The target is a hydrolase from Streptomycetaceae.

Target sequence: MGSTITGLPAEFWTVRYEGSRFPGAASVAARPGLAAGANCQLFAYEVLRHFGLTPPDLRSSELWSDTEATVHVPVAHPLDLVLFSSTASAYGAHVGVHVGDDAILHLCAEVGHPTVWGSADFAARERYAVRLGAKRVLPRPTSRPIPGPTSRPTPRPTPGPTSRPT

Starting minibinder sequence: NNDDGNEIVSEELLRRILRVLDRILRRGRERSARFMLRSLSLSVLRQLHREVRKFRAKYAPQIRRLIEEVIREKEQ

Co-folded model of the target and the binder:
């Protein structure tokens, strides 16, 4: 019953950290997947995609505030995303994948390849000292839309400036 | 999604995995090394078991023992 994931392809464990390869980056659009490296968030999303989830293509602060594709959960379960920061802010937050018990699978610059850390490992680093919380990716809607006489507007917020990656 | 029993891994990738395991164990993180091995298919573990015989690193004997333990766990 403990924390395990099985069936993760072996090449996931040798992915190199590459900070310029984040969700939505031009380099990722040009060469998808993990062979050219990943930042923490792209790696976490690709793990979830391997297991059949569809995380939104959002950076950390947008992921944290999202309520359409993800929800905050008080207790992390396997395949939930867990966010860490040096402050209470989600801007630039580090993202890992909960894999059960006290185990987070993640890719960070310090280690340079994927590893599994527990809460004490994160707490020992100022960069990760604040565990902001966990987000669960919701299942995608599968119903077919029924077209009406007029298109209904999407329930998206008004486009505004999103936080810039820095 | 695939049939994990047929995953073929290059010798280069196997050596990279072994180097990652060596780094993990050098930091004293045997629990993390076991987790990594448990996440792999039995087919990959058997390939690693063969490759570890050629692996010349400080923690190669411990890596071999861990691979054997995880193989036994999965065969039960």
């Amino acid at each position: 019953m403990g924390s395990t994931i099985t069936g993760l392809p072996a090449e996931f464990w040798t992915v190199r950290y590459e900070g310029s390869r984040f969700p939505g980056a031009a380099s990722v659009a040009a060469r998808p997947g993990l062979a050219a490296g990943a930042n923490c968030q792209l790696f976490a999303y690709e793990v979830l995609r391997h297991f059949g989830l569809t995380p939104p293509d959002l950076r950390s602060s947008e992921l944290w505030s999202d309520t359409e594709a993800t929800v905050h959960v008080p207790v992390a379960h396997p395949l939930d995303l867990v966010l860490f920061s040096s402050t209470a802010s989600a801007y630039g937050a580090h993202v890992g994948v909960h894999v059960g018990d006290d185990a987070i699978l993640h890719l960070c610059a310090e280690v340079g390849h994927p590893t599994v850390w527990g809460s004490a490992d994160f707490a020992a680093r100022e960069r990760y000292a604040v565990r902001l919380g966990a987000k669960r990716v919701l299942p995608r809607p599968t119903s077919r839309p029924i077209p009406g006489p007029t298109s209904r507007p999407t329930p998206r917020p008004t486009p505004g400036p999103t936080s810039r990656p820095t | 999604n695939n049939d994990d029993g047929n995953e073929i891994v290059s010798e280069e990738l196997l050596r990279r995995i072994l180097r990652v395991l060596d780094r993990i164990l050098r930091r004293g993180r045997e629990r993390s090394a076991r987790f990594m091995l448990r996440s792999l298919s039995l087919s990959v573990l058997r390939q690693l078991h063969r490759e570890v015989r050629k692996f010349r690193a400080k923690y190669a004997p411990q890596i071999r023992r861990l691979i054997e333990e995880v193989i036994r766990e999965k065969e039960q």

All structures and binding effects described here are predicted by computation, and none has been measured in a laboratory.

Round 1 makes the binder mutations Ser32→Ala + Arg38→Tyr, both in helix 2. Ser32 rests against the target's Val116 and hydrogen-bonds to its backbone, while Arg38 only grazes the target's Ile5 and Thr6. The variant is predicted to bind much better and becomes the template, the design on which further mutations are made.

Ala32 keeps the Val116 contact without the hydrogen bond, and Tyr38 lies against the target's Gly2 and Ser3. A methyl group may suit the nonpolar valine, and a flat ring may support the target's N-terminal loop, but the two contributions cannot be separated.

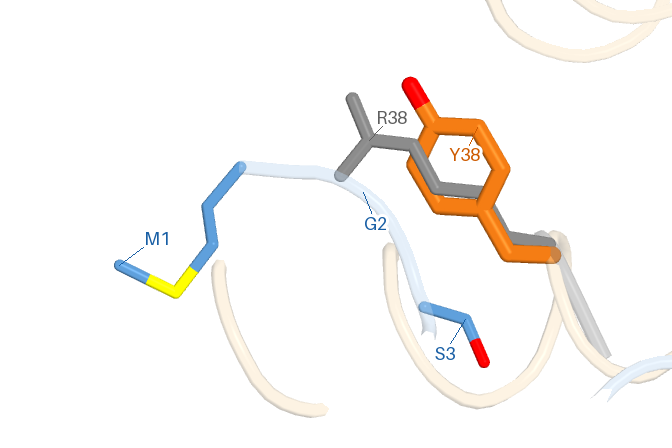
Arg38→Tyr beside the target's Met1, Gly2 and Ser3, with the old side chain in gray, the new one in orange and target residues in blue. Only one of the repeated predictions is pictured each time, with dashes for its possible hydrogen bonds; the text follows the consensus of the predictions, so the two can differ.

Round 2 tries Phe35→Asn + Met36→Glu in the same helix. Phe35 nestles among the target's Ser3, Ile5, Trp13, Val99 and Val116, and Met36 also touches Trp13. The modelled interaction gets much weaker, and the template stays. No reliable bound arrangement emerges, so there are no new contacts to read. Polar groups probably pay to shed water at this largely hydrophobic patch and get little back.

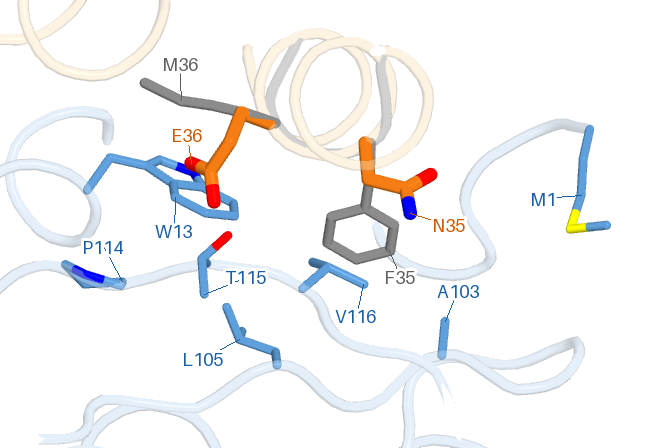
Phe35→Asn + Met36→Glu laid onto the template's pose, near target residues including Trp13, Ala103 and Val116.

In round 3, the mutations are Phe35→Glu + Ser39→Asn. Phe35 fills the patch just described, and Ser39, a turn further along, makes backbone hydrogen bonds with the target's Gly7 and Leu8 and also bonds to Trp13. Predicted binding is much worse, so both are dropped. The binder again cannot be placed with confidence. Burying a charge in place of the ring is a plausible cause, though losing the serine may also matter.

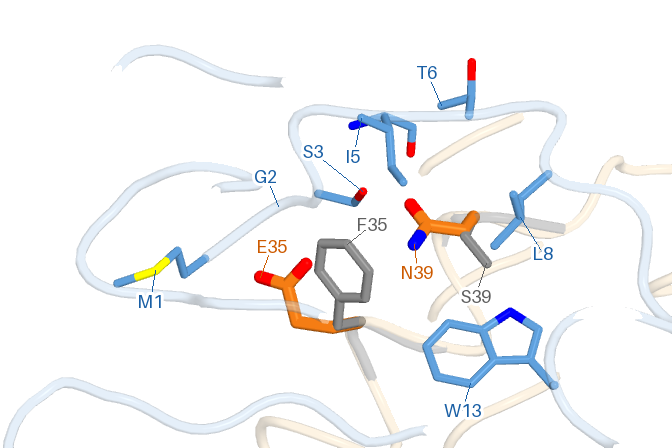
Phe35→Glu + Ser39→Asn laid onto the template's pose, near target residues including Ile5, Leu8 and Trp13.

Round 4 pairs Phe35→Ser + Lys74→Ser, changing the same ring and a helix 4 lysine that just brushes the target's Thr6. This variant is predicted to bind much worse and is set aside. The binder adopts a different pose, with Ser35 hydrogen-bonded to the target's Arg127 and Ser74 against its Phe22. The move suggests that the original site has lost its anchor.

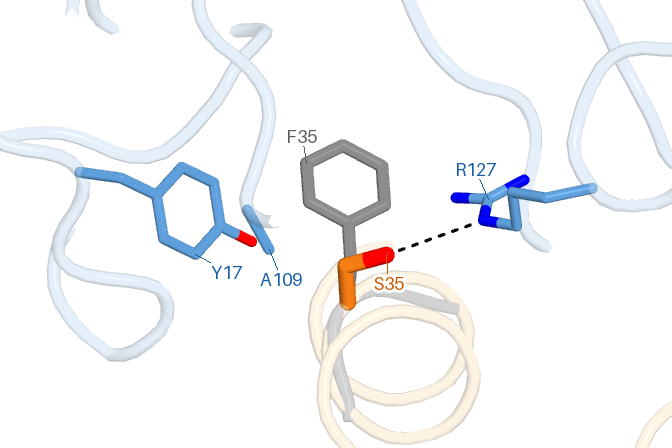
Phe35→Ser with the old binder laid onto the new pose, beside the target's Tyr17, Ala109 and Arg127.

Round 5 brings Leu13→Ser + Met36→Leu. The binder's Leu13, in helix 1, leans on the target's Glu11 and Thr14, while Met36 meets the target's Trp13. The result is a much weaker modelled interaction, and neither mutation is kept. There is no trustworthy pose to inspect. Serine may remove useful helix 1 packing, or branched leucine may fit poorly where flexible methionine sits.

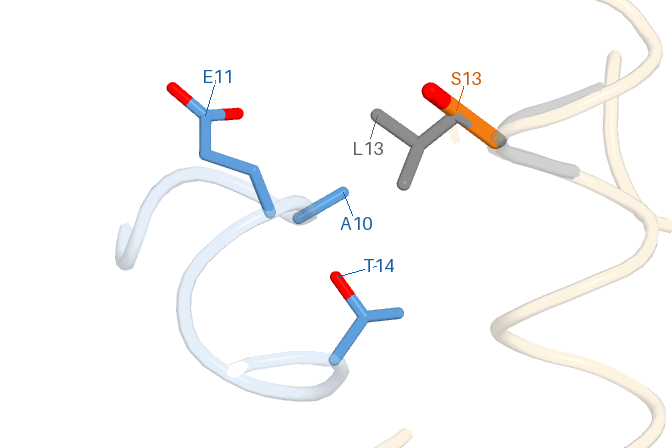
Leu13→Ser laid onto the template's pose, beside the target's Ala10, Glu11 and Thr14.

Round 6 makes Phe35→Ser alone, removing the ring from among the target's Ile5, Trp13, Val99 and Val116. The design is predicted to bind much worse, leaving the template in place, and it has no well-defined pose. This round isolates position 35: a small polar side chain apparently cannot replace the buried aromatic surface. Losing the ring could therefore be enough to explain rounds 2 to 4, although their other mutations are not thereby shown to be harmless.

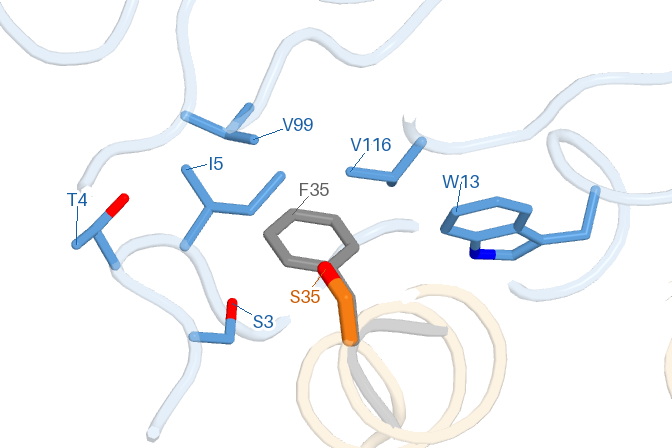
Phe35→Ser laid onto the template's pose, among target residues including Ile5, Trp13, Val99 and Val116.

Round 7 introduces Ile17→Leu + Arg29→Glu. Ile17, in helix 1, touches the target's Ala10. Arg29, in the loop before helix 2, forms a salt bridge with the target's Asp121 but also sits near its positively charged Arg125. The modelled interaction gets stronger, and this variant becomes the template.

Leu17 reaches the target's Thr14 as well as Ala10, and Glu29 hydrogen-bonds to the target's Thr115 and Trp117. The binder's Ser39 loses its backbone bond to Leu8. The added packing, the new bonds and relief from repulsion may together outweigh the lost salt bridge, though neither mutation can be credited alone.

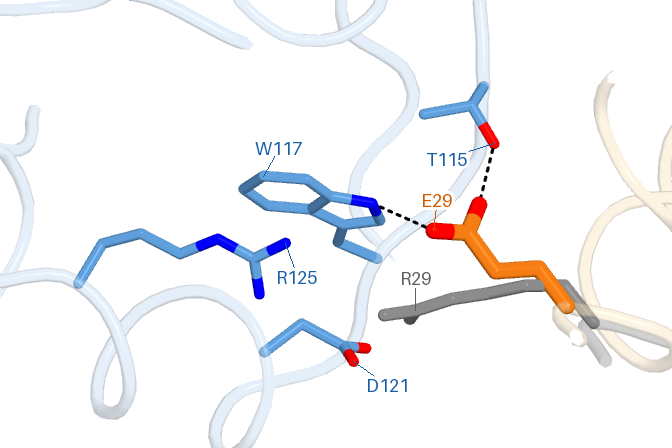
Arg29→Glu with the target's Thr115, Trp117, Asp121 and Arg125.

Round 8 tests Arg23→Gln, at a helix 1 position lying against the target's His113. Predicted binding is about the same, so the template keeps arginine. Gln23 retains the contact and adds a hydrogen bond to His113, while the binder's Phe35 picks up the target's Thr4. The new bond may do little more than replace bonds to water.

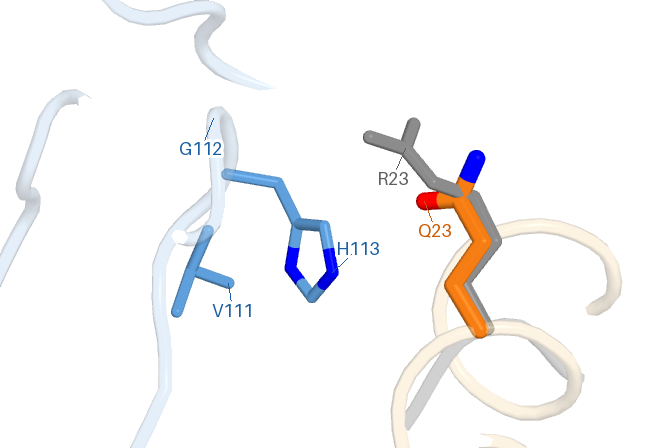
Arg23→Gln beside the target's Val111, Gly112 and His113.

Round 9 changes the next residue, Ile24→Tyr, where the isoleucine also contacts the target's His113. The modelled interaction hardly changes, and the mutation is not kept. Tyr24 spreads across the target's His113, Pro114 and Thr115 and hydrogen-bonds to the Pro114 backbone. The contacts do not explain why this broader footprint brings no gain.

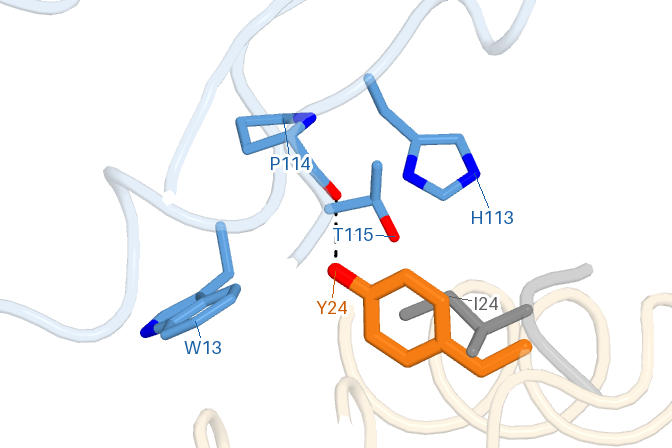
Ile24→Tyr with the target's Trp13, His113, Pro114 and Thr115.

Round 10 combines Ala32→Thr + Leu40→Tyr. Ala32 sits against the target's Val116, and Leu40, in the loop after helix 2, against its Ala10. The pair is predicted to bind much worse and is discarded.

The pose shifts. Thr32 touches the target's Trp13 and Val116 and hydrogen-bonds to Thr115 and the Val116 backbone. Tyr40 lies along the target's Ile5, Gly7 and Leu8, bonding to the Leu8 backbone. Both side chains are larger than before, so either may push the binder out of a better fit.

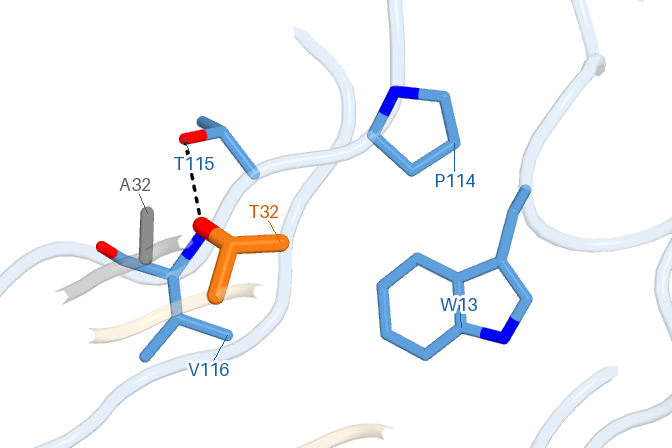
Ala32→Thr beside the target's Trp13, Pro114, Thr115 and Val116.

Round 11 makes Arg16→Asn + Val20→Tyr in helix 1. Arg16 contacts and hydrogen-bonds to the target's Thr14, and Val20 touches its His113. The modelled interaction gets weaker, and the template stands.

Asn16 still meets Thr14 but lacks the bond. Tyr20 reaches the target's Trp13 and His113 and bonds to the Pro114 backbone. Elsewhere, the binder's Ile24 loses His113 and its Ala32 gains Thr115. The bulky ring may displace neighbouring packing, or the shorter asparagine may hold Thr14 less well.

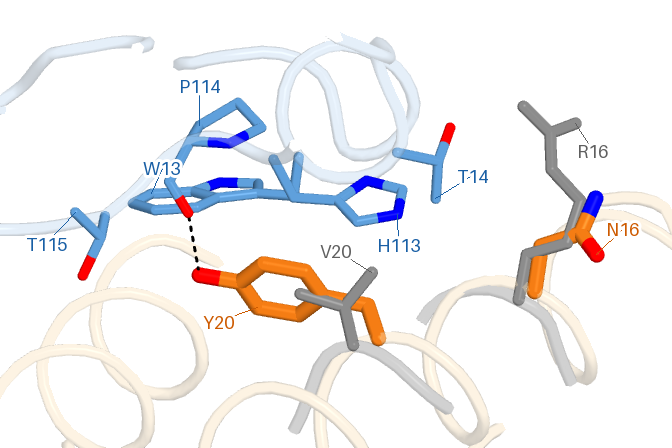
Arg16→Asn + Val20→Tyr near target residues including Trp13, Thr14, His113 and Pro114.

Round 12 tries Leu40→Trp alone, at the loop position touching the target's Ala10. Binding is predicted to be much worse, so leucine stays. Trp40 keeps that contact and adds the target's Trp13, which does not account for the loss. One possibility, consistent with the tyrosine in round 10, is that a large aromatic ring is hard to accommodate here.

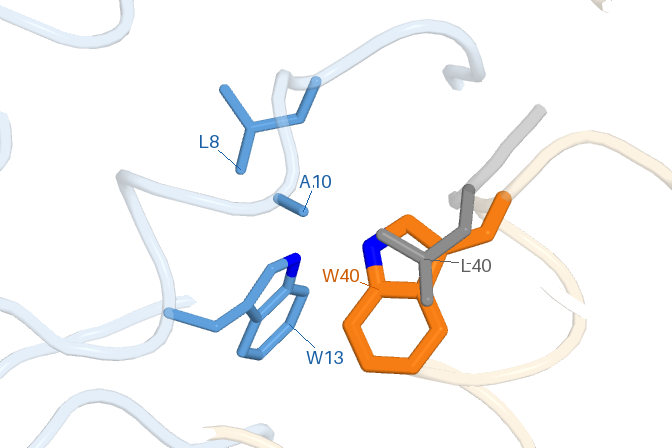
Leu40→Trp with the target's Leu8, Ala10 and Trp13.

In round 13, Met36→His + Lys74→His replaces the methionine on the target's Trp13 and the lysine that skims its Thr6. The modelled interaction becomes much weaker, and both mutations are left behind. The binder's placement is too uncertain to assign contacts. Since Lys74 is peripheral, a polar, rigid histidine beside Trp13 seems the likelier cause, but this is not tested separately.

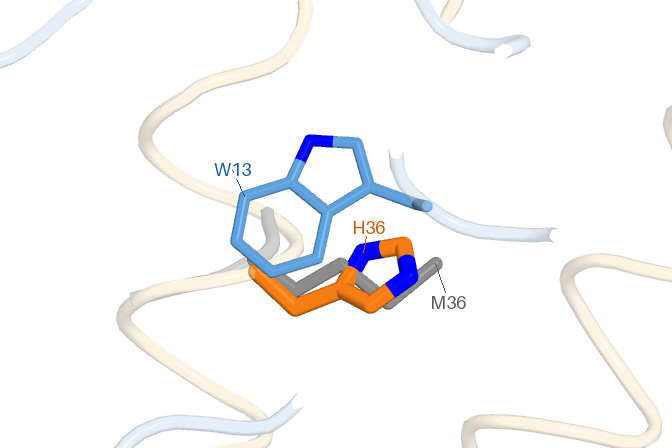
Met36→His beside the target's Trp13.

Round 14 examines Val20→Pro + Glu29→Gln. Val20 rests on the target's His113, and Glu29 bonds to its Thr115 and Trp117. The variant is predicted to bind worse and is not adopted. Pro20 still touches His113, whereas Gln29 exchanges its former partners for the target's Asp121. That exchange may be costly, and proline, which lacks a backbone amide hydrogen, may also disturb helix 1.

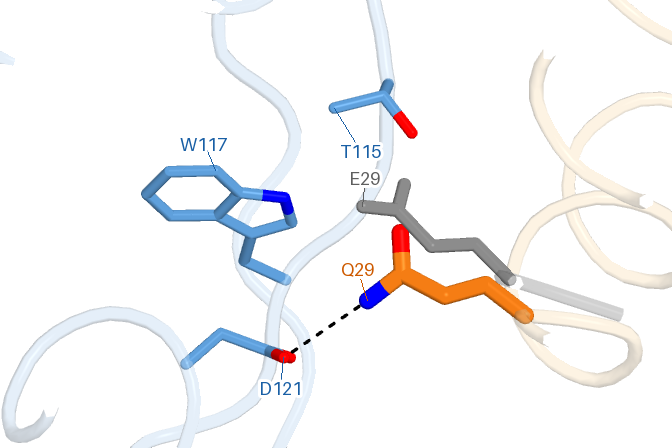
Glu29→Gln with the target's Thr115, Trp117 and Asp121.

Round 15 applies Arg27→Trp + Ala32→Ser. Arg27, in helix 1, contacts the target's Val111, and Ala32 its Val116. A much weaker interaction is predicted, so the template is unchanged.

Trp27 covers the target's Glu110 and Val111, while Ser32 stays against Val116 and hydrogen-bonds to its backbone and to Thr115. The binder's Glu29 now lies near the target's Asp121, where like charges may repel. A hydroxyl at position 32 is also on the less favored side of rounds 1 and 10, which hints at a preference for alanine, though another mutation is present each time.

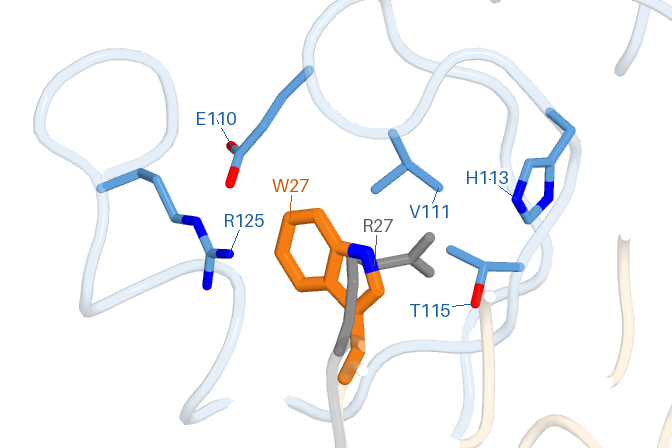
Arg27→Trp near target residues including Glu110, Val111 and His113.

Round 16 uses Met36→Ala to shorten the side chain lying on the target's Trp13. The design is predicted to bind about equally well, and the template retains methionine. Ala36 still touches Trp13. The binder's Leu17 moves from the target's Ala10 and Thr14 onto that tryptophan, its Leu13 picks up Ala10, and its Ser39 regains the backbone bond to Leu8.

These adjustments may compensate for the missing atoms. The losses in rounds 2, 5 and 13 thus probably reflect the particular replacements or their partner mutations more than a need for methionine.

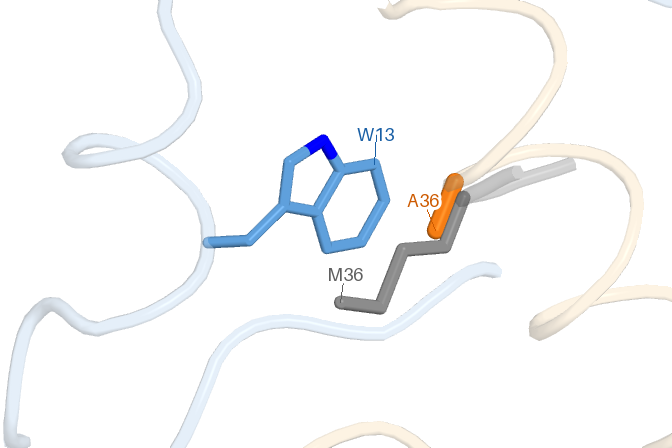
Met36→Ala beside the target's Trp13.

Round 17 makes Arg23→Asp, returning to the arginine against the target's His113. The modelled interaction gets stronger, and the mutation joins the template. Asp23 touches and hydrogen-bonds to His113, the binder's Phe35 gains the target's Thr4, and the binder's Arg16 loses its bond to Thr14. Glutamine makes the same kinds of contact with His113 in round 8 without a benefit, so the negative charge or shorter reach of aspartate probably matters. A carboxylate would be an especially good partner if the histidine is partly protonated.

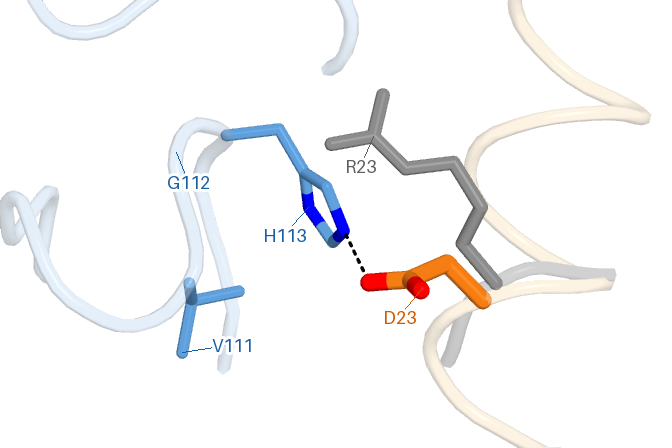
Arg23→Asp beside the target's Val111, Gly112 and His113.

The best design of the series carries Ile17→Leu + Arg23→Asp + Arg29→Glu + Ser32→Ala + Arg38→Tyr. It is predicted to bind much better than the starting design, with a confidently modelled interface.

Final sequence: NNDDGNEIVSEELLRRLLRVLDDILRRGEERAARFMLYSLSLSVLRQLHREVRKFRAKYAPQIRRLIEEVIREKEQ

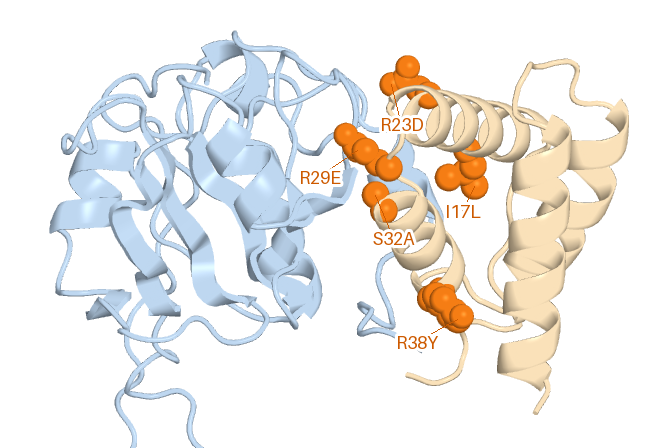
The whole final complex, with the target in pale blue, the binder in pale orange and side chains that differ from the start as orange spheres.

For this target, the predictions favor a hydrophobic anchor at binder position 35, where phenylalanine sits among the target's Ile5, Trp13, Val99 and Val116. Around it, they favor a small alanine at 32 together with tyrosine at 38 by the target's N-terminus, and leucine at 40 against its Ala10. The binder's Ser39 supplies a hydrogen bond to Trp13, and position 36 accepts methionine or alanine.

Along helix 1 and the following loop, the favored design sets leucines at 13 and 17 against the target's helix around Thr14, aspartate at 23 against its His113, and glutamate at 29 toward its Thr115 and Trp117. Of the retained mutations, only Arg23→Asp shows its predicted benefit in isolation.

The predictions argue most directly against a small polar residue at 35 and tryptophan at 40. Paired mutations also suggest caution with hydroxyl groups at 32, serine at 13, histidine at 36, tryptophan at 27, and proline or tyrosine at 20. Extra contacts alone are a poor guide, since larger side chains here often touch more of the target without improving predicted binding.